Q: A tyrosine on a loop between helices is the centerpiece of this site on the HTH-type transcriptional repressor of iron proteins A, from Gammaproteobacteria. The target sequence is: MPGADRPTADFPVQQTYLPTSQDKFLGPVLQALERCPADNTSLAVWASKVYTTERTLSRRCQQELGMSFSEWRQRLRFLHALSLLEQGKTVQDVALDVGYSSLPRLL

The binder is an antibody Fv, numbered sequentially along each chain, and it starts as: VH: EVQLVQSGAEVKKPGASVKVSCKASGYTFTDYQMHWVRQAPGQGLEWIGGISPYFGNTIYRRKFQGRVTMTADTSTSTVYMELSSLRSEDTAVYYCARLGITGDVYWGQGTLVTVSS VL: DVQVTQSPSSLSASVGDRVTITCRSSQSIDEDDDDNYLSWYLHKPGKAPQLLIYEYSKRASGVPDRFSGSGSGTDFTLTISSLQPEDFATYYCMQSSPGSWTFGQGTKVEIK

Structure prediction before any mutation:
């Protein structure tokens, strides 16, 4: 599962699923976000960085991931937060690491 | 204000290489592509290629593939274009150009490269 | 690769004239295709190129109303409704995608 390493197999089937893509435009963007979940760069700017348009990249998100860019990023941040909490980090440290400005949004 | 300041004019012999710099200011350097366009005397505008400083990924017009290298230095907000195996046909004014999100373009002042025996 | 051909290659005109420059792409450019666009530039000797029209017909910031772009598919037109002294220059169309730019060969507009 990209963005999280979880040793247990008893997580429910409805566990937060995080799809991946090897799309030439979308792939590098997803990899960059997996390395830095707190990155708030807009989809328009990501599209520029990979030589495409926001409209094309949005379509690729729906086609390849089955969800919007914002939904994917939020799931990535949630999974990263769960991993950090399992490692014993404080809720405050986790919020900062995943790019939330307040603790209630993490929970 | 967006500014692109290019290095000074160069005179080179055939077979040599030239490296032109383009220093950017007034915007987030890694958010925007930088492209290079040239104009030879009496000729029209010709696109060479571009670089995304964030990933360092480049795209070159096929004509220049194998002779051009573009790099970006994020610590100095500077893009470089190196053109090798120079010929007299490479004599031109070389422009860097920053592509905006909405298709707007900001241009450097140009750098004259002269290739002569 | 896309090829872009402008017509005419040069023209002579007087201040106040209506000027029309055409641009033909070797591949169809659809307005609904967000991967490909056509734009128009003005270029004077000793100056950097200046964007006039982007996305087929959108006027760039600070460009006067006398400049307009139109067309679709393979055929595009730049119109200058009333030529001014500062408009004598070479005009280029450019077909672009985010990773590829192709300029037409240029149209020189000269004083009659």
């Amino acid at each position: 599962m990209p963005g999280a390493d979880r040793p247990t197999a008893d997580f429910p089937v409805q566990q937060t699923y995080l799809p991946t893509s090897q799309d030439k435009f979308l792939g590098p963007v997803l990899q960059a976000l997996e390395r830095c979940p707190a990155d708030n760069t807009s989809l328009a700017v990501w599209a520029s960085k990979v030589y495409t348009t926001e409209r094309t990249l949005s379509r690729r998100c729906q086609q390849e991931l089955g969800m919007s860019f914002s939904e994917w990023r939020q799931r990535l941040r949630f999974l990263h937060a769960l991993s950090l909490l399992e490692q014993g980090k404080t809720v405050q440290d986790v919020a900062l690491d995943v790019g939330y400005s307040s603790l209630p949004r993490l929970l | 204000e967006v500014q692109l300041v290019q290095s000074g004019a160069e005179v080179k012999k055939p077979g040599a290489s030239v490296k032109v710099s383009c220093k950017a200011s007034g915007y987030t350097f890694t958010d925007y592509q930088m492209h290079w366009v040239r104009q030879a005397p009496g000729q029209g505008l010709e696109w060479i290629g571009g670089i995304s400083p964030y990933f360092g990924n480049t795209i070159y017009r096929r004509k220049f593939q194998g002779r051009v290298t573009m790099t970006a230095d994020t610590s100095t907000s500077t893009v470089y274009m190196e053109l090798s195996s120079l010929r007299s046909e490479d004599t031109a004014v070389y422009y860097c150009a920053r592509l905006g999100i909405t298709g707007d373009v900001y241009w450097g002042q140009g750098t004259l490269v002269t290739v002569s025996s | 690769d896309v090829q872009v051909t402008q017509s005419p290659s040069s023209l002579s005109a007087s201040v106040g004239d209506r000027v029309t420059i055409t641009c033909r792409s070797s591949q169809s450019i659809d307005e609904d295709d967000d991967d490909n666009y056509l734009s128009w530039y003005l270029h004077k000797p000793g100056k950097a190129p200046q964007l006039l029209i982007y996305e087929y017909s959108k006027r760039a910031s600070g460009v006067p109303d006398r400049f307009s772009g139109s067309g679709s598919g393979t055929d595009f037109t730049l119109t200058i409704s009333s030529l001014q002294p500062e408009d004598f220059a070479t005009y280029y169309c450019m077909q672009s995608s985010p990773g590829s730019w192709t300029f037409g060969q240029g149209t020189k507009v000269e004083i009659k």

How do the two meet?

A: Every structure and outcome here is a computed prediction, plausible but not verified by experiment. That tyrosine, target Y51, lies among heavy Q33, S52, N57 and I59. Heavy Y54 and F55 rest against target W46 and K49, heavy D31 forms a salt bridge with that lysine, and heavy I101 covers target A44 and V45. The light chain reaches toward target T52, T53 and T56.

Q: Heavy S52, in CDR-H2, touches target K49 and Y51, hydrogen bonding to the lysine's backbone and, through its own backbone, to the tyrosine. Is the S52H variant predicted to be less sticky?

A: Yes, far less sticky than the start. No reliable pose emerges, but an imidazole ring probably needs more room than this spot offers.

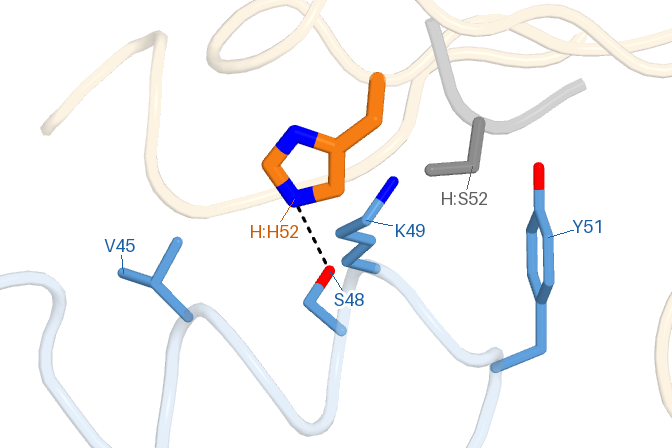
Heavy S52H is shown with the old side chain in gray, the new one in orange, and target V45, S48, K49 and Y51 in blue. Only one of the repeated predictions is pictured each time, with dashes for its possible hydrogen bonds; the text counts only contacts that most of the models share.

Q: Heavy Y54, in the same loop, lies against target W46 and K49. Suppose someone swaps in Y54W. Is that an upgrade for binding?

A: No, a large predicted downgrade. The binder cannot be placed with confidence, so it is only an inference that the broader indole fits poorly beside those residues.

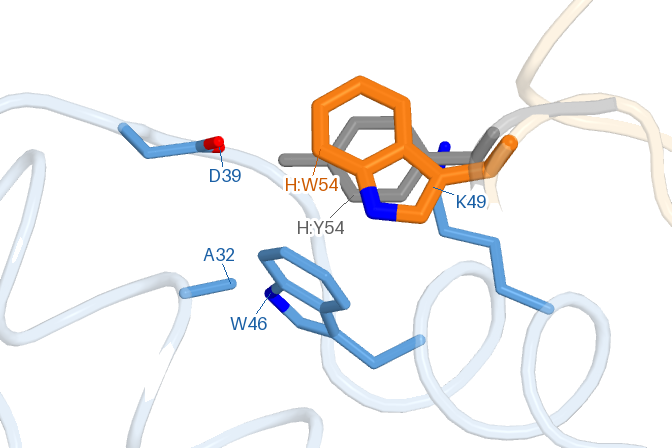
Heavy Y54W is shown with target A32, D39, W46 and K49.

Q: Heavy S52A removes the hydroxyl from the serine beside target K49 and Y51. Does it hurt binding?

A: No, it is predicted to help, and this variant becomes the working design. The alanine sits against target Y51, as heavy H35 now does. Heavy D31 gains a backbone hydrogen bond to target S48, and light D35 meets target R55. The serine's hydrogen bonds disappear, along with those from heavy Q33 and I51 and the contact between heavy Y54 and target W46. A small nonpolar group may let the target tyrosine settle better, outweighing those losses.

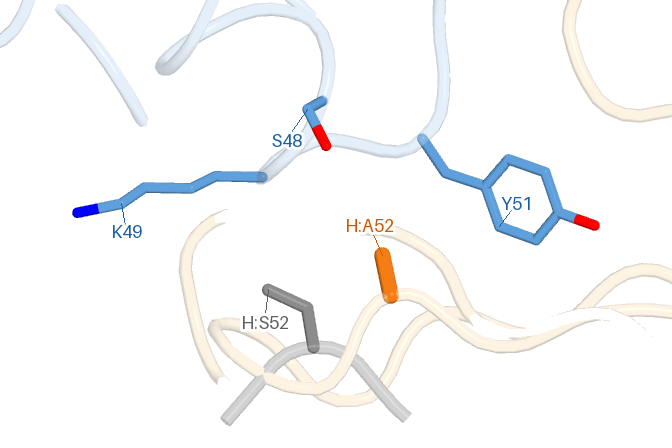
Heavy S52A is shown with target S48, K49 and Y51.

Q: With heavy A52 resting on target Y51, is the A52V variant predicted to bind more strongly?

A: No, it appears to bind much more weakly, and its pose is uncertain. Valine is also nonpolar, so its two extra methyl groups likely cause crowding.

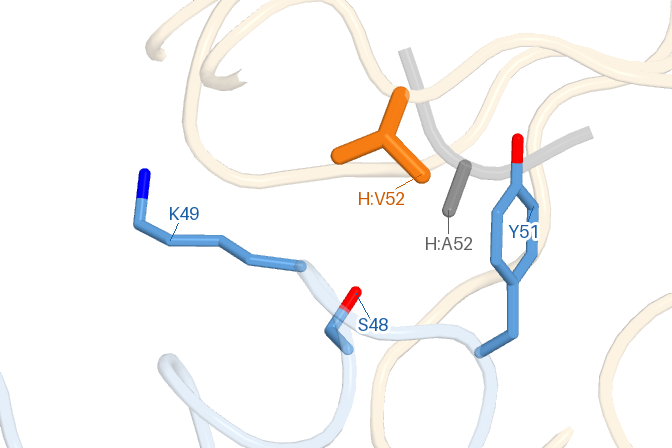
Heavy A52V is shown with target S48, K49 and Y51.

Q: Heavy T58, in CDR-H2, only grazes target Y51. Does T58V leave binding unchanged?

A: Yes, essentially unchanged in the prediction. Valine has a similar shape and is just as peripheral, suggesting that the hydroxyl matters little. The working design keeps threonine.

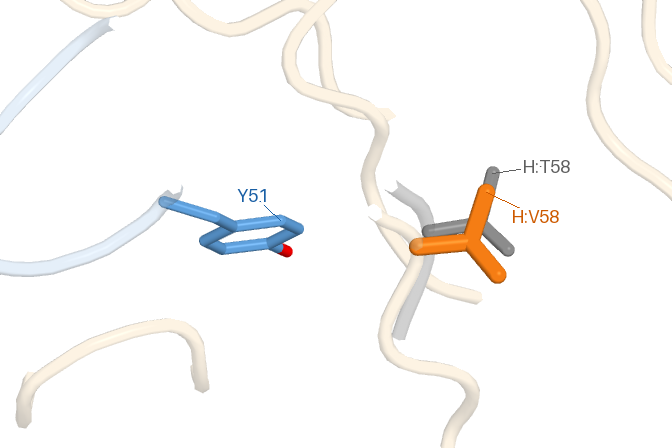
Heavy T58V is shown with target Y51.

Q: Light Y37, in CDR-L1, has no lasting contact with the target. How would binding shift with Y37F?

A: It would probably not shift. Phenylalanine makes no consistent contact either, so the interface seems indifferent to the missing hydroxyl. The change is not kept.

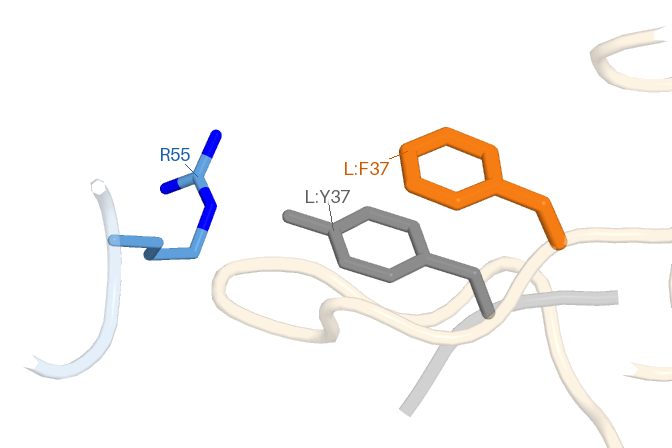
Light Y37F is shown with target R55.

Q: Heavy I51, in CDR-H2, merely brushes target Y51. With I51Y, does the binder become less sticky?

A: Yes, it is modelled as less sticky. The new ring hardly touches the target tyrosine, but the light chain's contacts move. Light D35 loses its hydrogen bond to target T53 and its packing and salt bridge with R55, while light D34 picks up target R55 and a salt bridge to R59. The bulkier residue may act indirectly, by altering how the Fv sits.

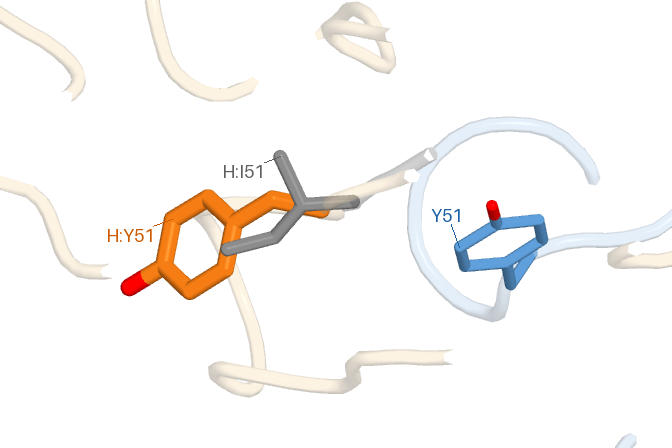
Heavy I51Y is shown with target Y51.

Q: Suppose heavy A52N replaces the alanine that touches target Y51. Would that be an upgrade?

A: No, a steep downgrade in predicted binding, with no trustworthy pose. Histidine, valine and asparagine differ in chemistry, yet all are larger than serine and alanine, which points to size as the limit.

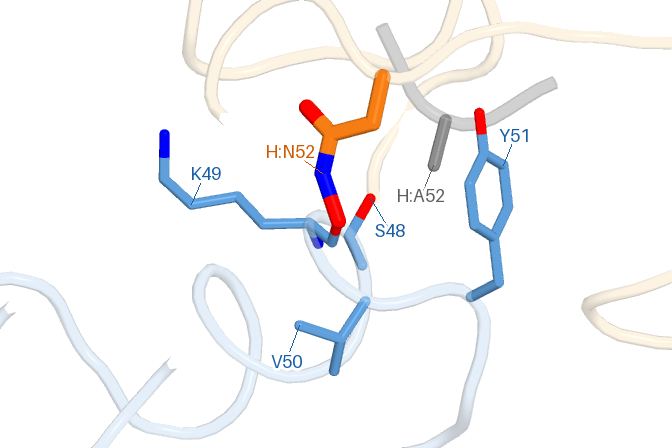
Heavy A52N is shown with target S48, K49, V50 and Y51.

Q: Heavy G50, in CDR-H2, hydrogen bonds to target Y51 through its backbone. Does G50D hurt binding?

A: Yes, it is expected to hurt badly. There is no dependable pose to inspect, but aspartate may force both bulk and charge into the space around the target tyrosine.

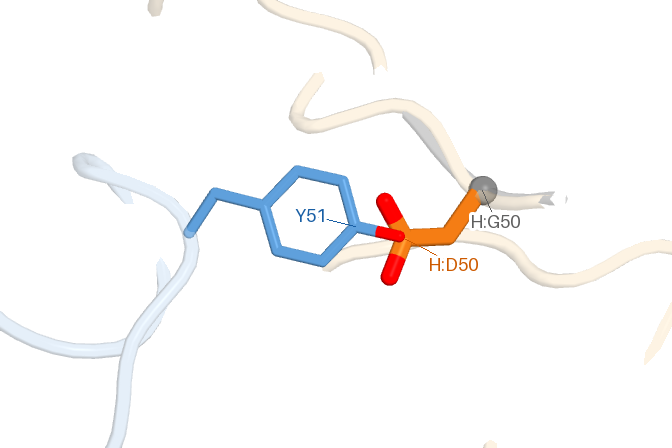
Heavy G50D is shown with target Y51, with the variant laid onto the earlier design's pose.

Q: Heavy I101, in CDR-H3, covers target A44 and V45. Is the I101D variant predicted to bind more strongly?

A: No, it appears to bind more weakly. Aspartate makes no stable contact with the target, and light D35 stops packing against target R55. A carboxylate is probably a poor partner for this small nonpolar patch of helix.

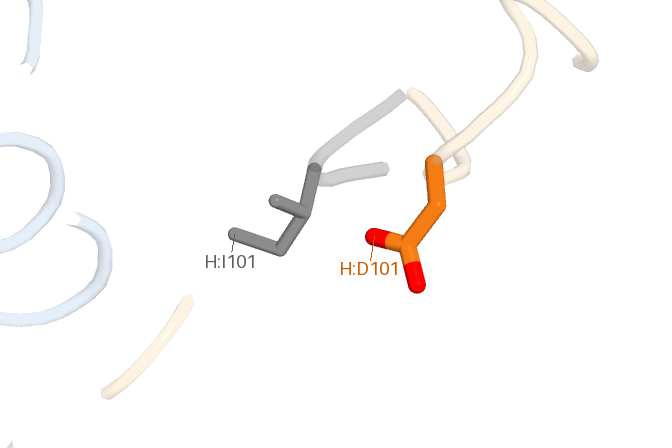
Heavy I101D is shown with the old binder laid onto the new pose and no target residue close enough to draw.

Q: Does heavy I101T, at that same contact with target A44 and V45, leave binding unchanged?

A: Yes, computed binding is about the same, so isoleucine stays. Threonine still touches both residues, although light D35 loses its packing and salt bridge with target R55. Being branched and uncharged, with a methyl group, threonine may preserve the fit that aspartate cannot.

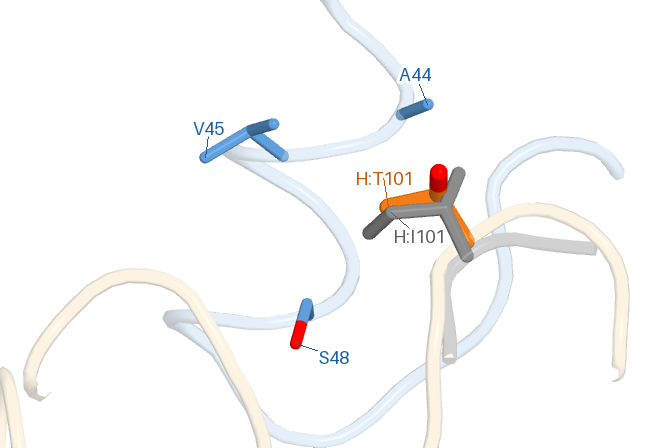
Heavy I101T is shown with target A44, V45 and S48.

Q: Light P98, in CDR-L3, only skims target T52, T53 and T56 in the working design. How would binding shift with P98N?

A: It would probably strengthen, and the change joins heavy S52A in the working design. The asparagine itself has no persistent target contact. However, light D34 now hydrogen bonds to target T53 and the backbone of R55 and lies against that arginine, while light D35 gives up its packing and salt bridge there. Replacing a rigid proline may let the light chain loops settle differently.

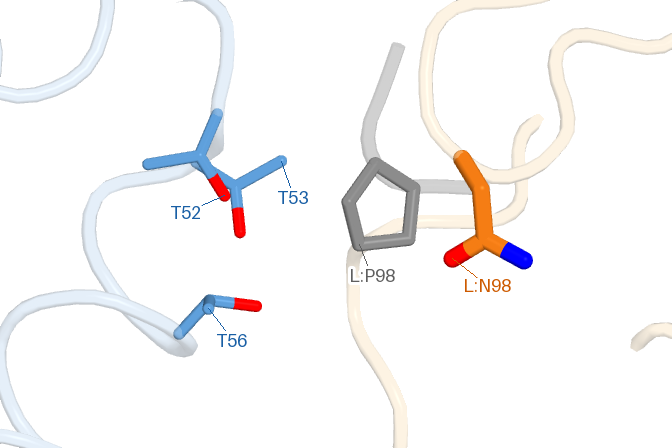
Light P98N is shown with target T52, T53 and T56.

Q: Heavy H35, in CDR-H1, presses against target Y51. Does H35L make the binder less sticky?

A: Yes, it is predicted to be less sticky. Leucine still touches the tyrosine, but heavy N57 no longer does. Histidine's flat, polar ring may position the target side chain in a way that branched leucine cannot.

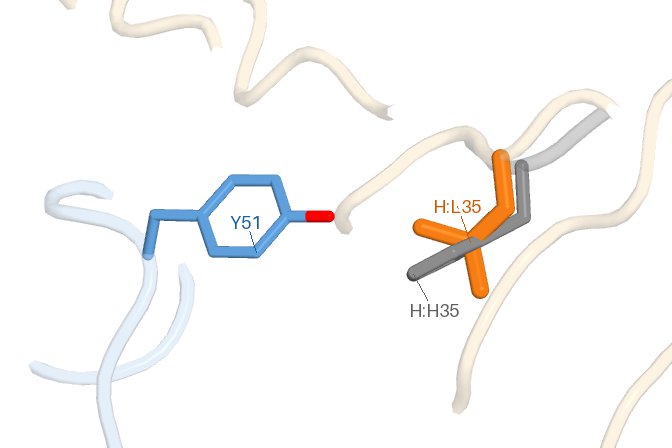
Heavy H35L is shown with target Y51.

Q: Heavy Y54 now leans on target K49 alone. Would swapping in Y54F be an upgrade?

A: No, the prediction is more of a wash, and tyrosine stays. Phenylalanine keeps the lysine contact. Taken with the earlier tryptophan variant, this suggests that ring size matters more than the hydroxyl.

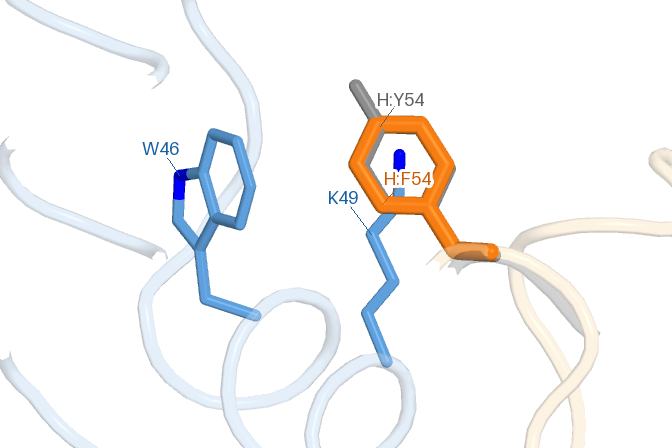
Heavy Y54F is shown with target W46 and K49.

Q: Light D35, in CDR-L1, touches target T53 and hydrogen bonds to both T53 and T56. Does D35T hurt binding?

A: No, modelled binding is essentially unchanged, and aspartate is retained. Threonine only grazes target R55, and the hydrogen bonds from light D32 and D34 to the target are lost too. Light D33 gains a backbone hydrogen bond to target T56 and a contact with R59, so this acidic loop may compensate by switching partners.

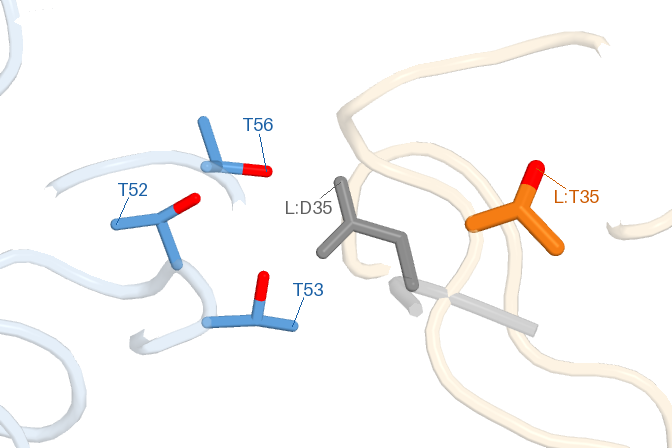
Light D35T is shown with target T52, T53 and T56.

Q: Heavy I59, in CDR-H2, flanks target Y51. Is the I59K variant predicted to bind more strongly?

A: No, it appears comparable and is not carried forward. Lysine also lies against the tyrosine, perhaps using its hydrocarbon stem in place of isoleucine's surface.

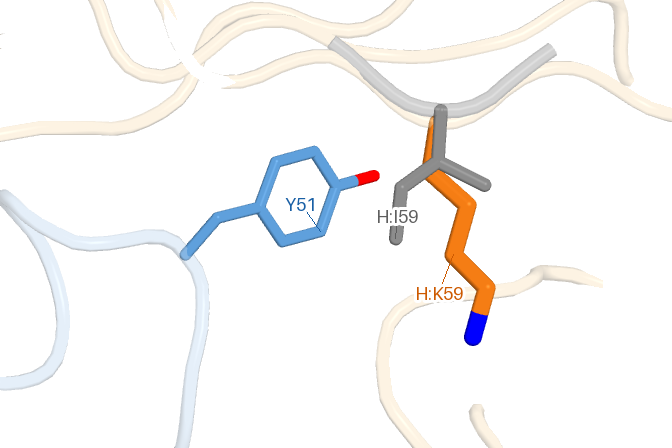
Heavy I59K is shown with target Y51.

Q: Heavy T30, in CDR-H1, scarcely reaches target K49. Does T30D leave binding unchanged?

A: Yes, it is predicted to stay about level, so threonine remains. Aspartate is equally marginal and forms no salt bridge with the lysine. Light D32 and D34 lose their hydrogen bonds to the target, a distant effect that the local contacts do not explain.

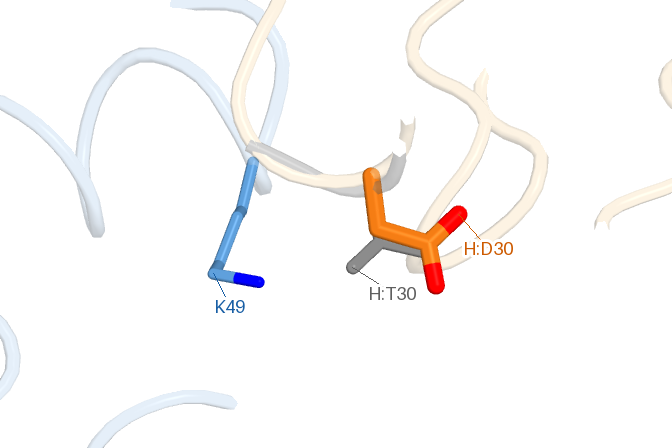
Heavy T30D is shown with target K49.

Q: Which design comes out best overall?

A: The one with heavy S52A/light P98N, which has a confidently modelled interface and is predicted to bind better than the start. Its sequence is: VH: EVQLVQSGAEVKKPGASVKVSCKASGYTFTDYQMHWVRQAPGQGLEWIGGIAPYFGNTIYRRKFQGRVTMTADTSTSTVYMELSSLRSEDTAVYYCARLGITGDVYWGQGTLVTVSS VL: DVQVTQSPSSLSASVGDRVTITCRSSQSIDEDDDDNYLSWYLHKPGKAPQLLIYEYSKRASGVPDRFSGSGSGTDFTLTISSLQPEDFATYYCMQSSNGSWTFGQGTKVEIK

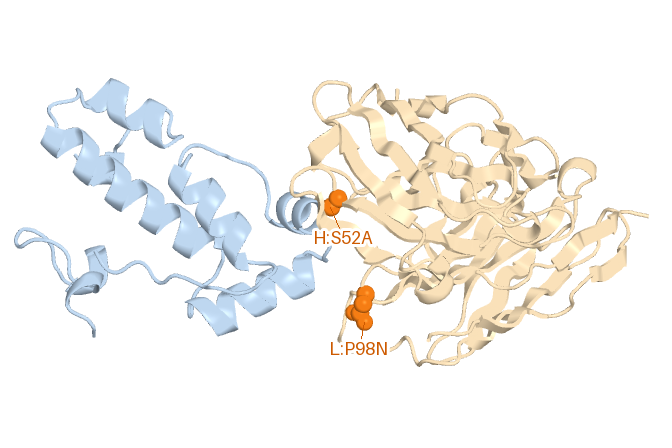
The whole final complex is shown with the target in pale blue, the binder in pale orange, and the side chains of heavy S52A/light P98N as orange spheres.

Q: What does this target want from a binder?

A: The predictions favor a close fit around target Y51, supplied by heavy Q33, H35, A52, N57 and I59. They prefer alanine at heavy 52, glycine over aspartate at heavy 50, and histidine over leucine at heavy 35, while heavy 59 accepts isoleucine or lysine.

Along the adjoining helix, they favor a single aromatic ring at heavy 54 against target K49, and an uncharged, branched residue at heavy 101 over target A44 and V45. Heavy D31 supplies a salt bridge and heavy F55 broad packing, though no variant tests either. On the light chain, asparagine is favored over proline at 98, and the CDR-L1 aspartates offer adaptable polar contacts to target T53, R55 and T56.

The changes to avoid, according to the predictions, are all on the heavy chain: anything larger than serine at 52, aspartate at 50 or 101, tyrosine at 51, tryptophan at 54 and leucine at 35.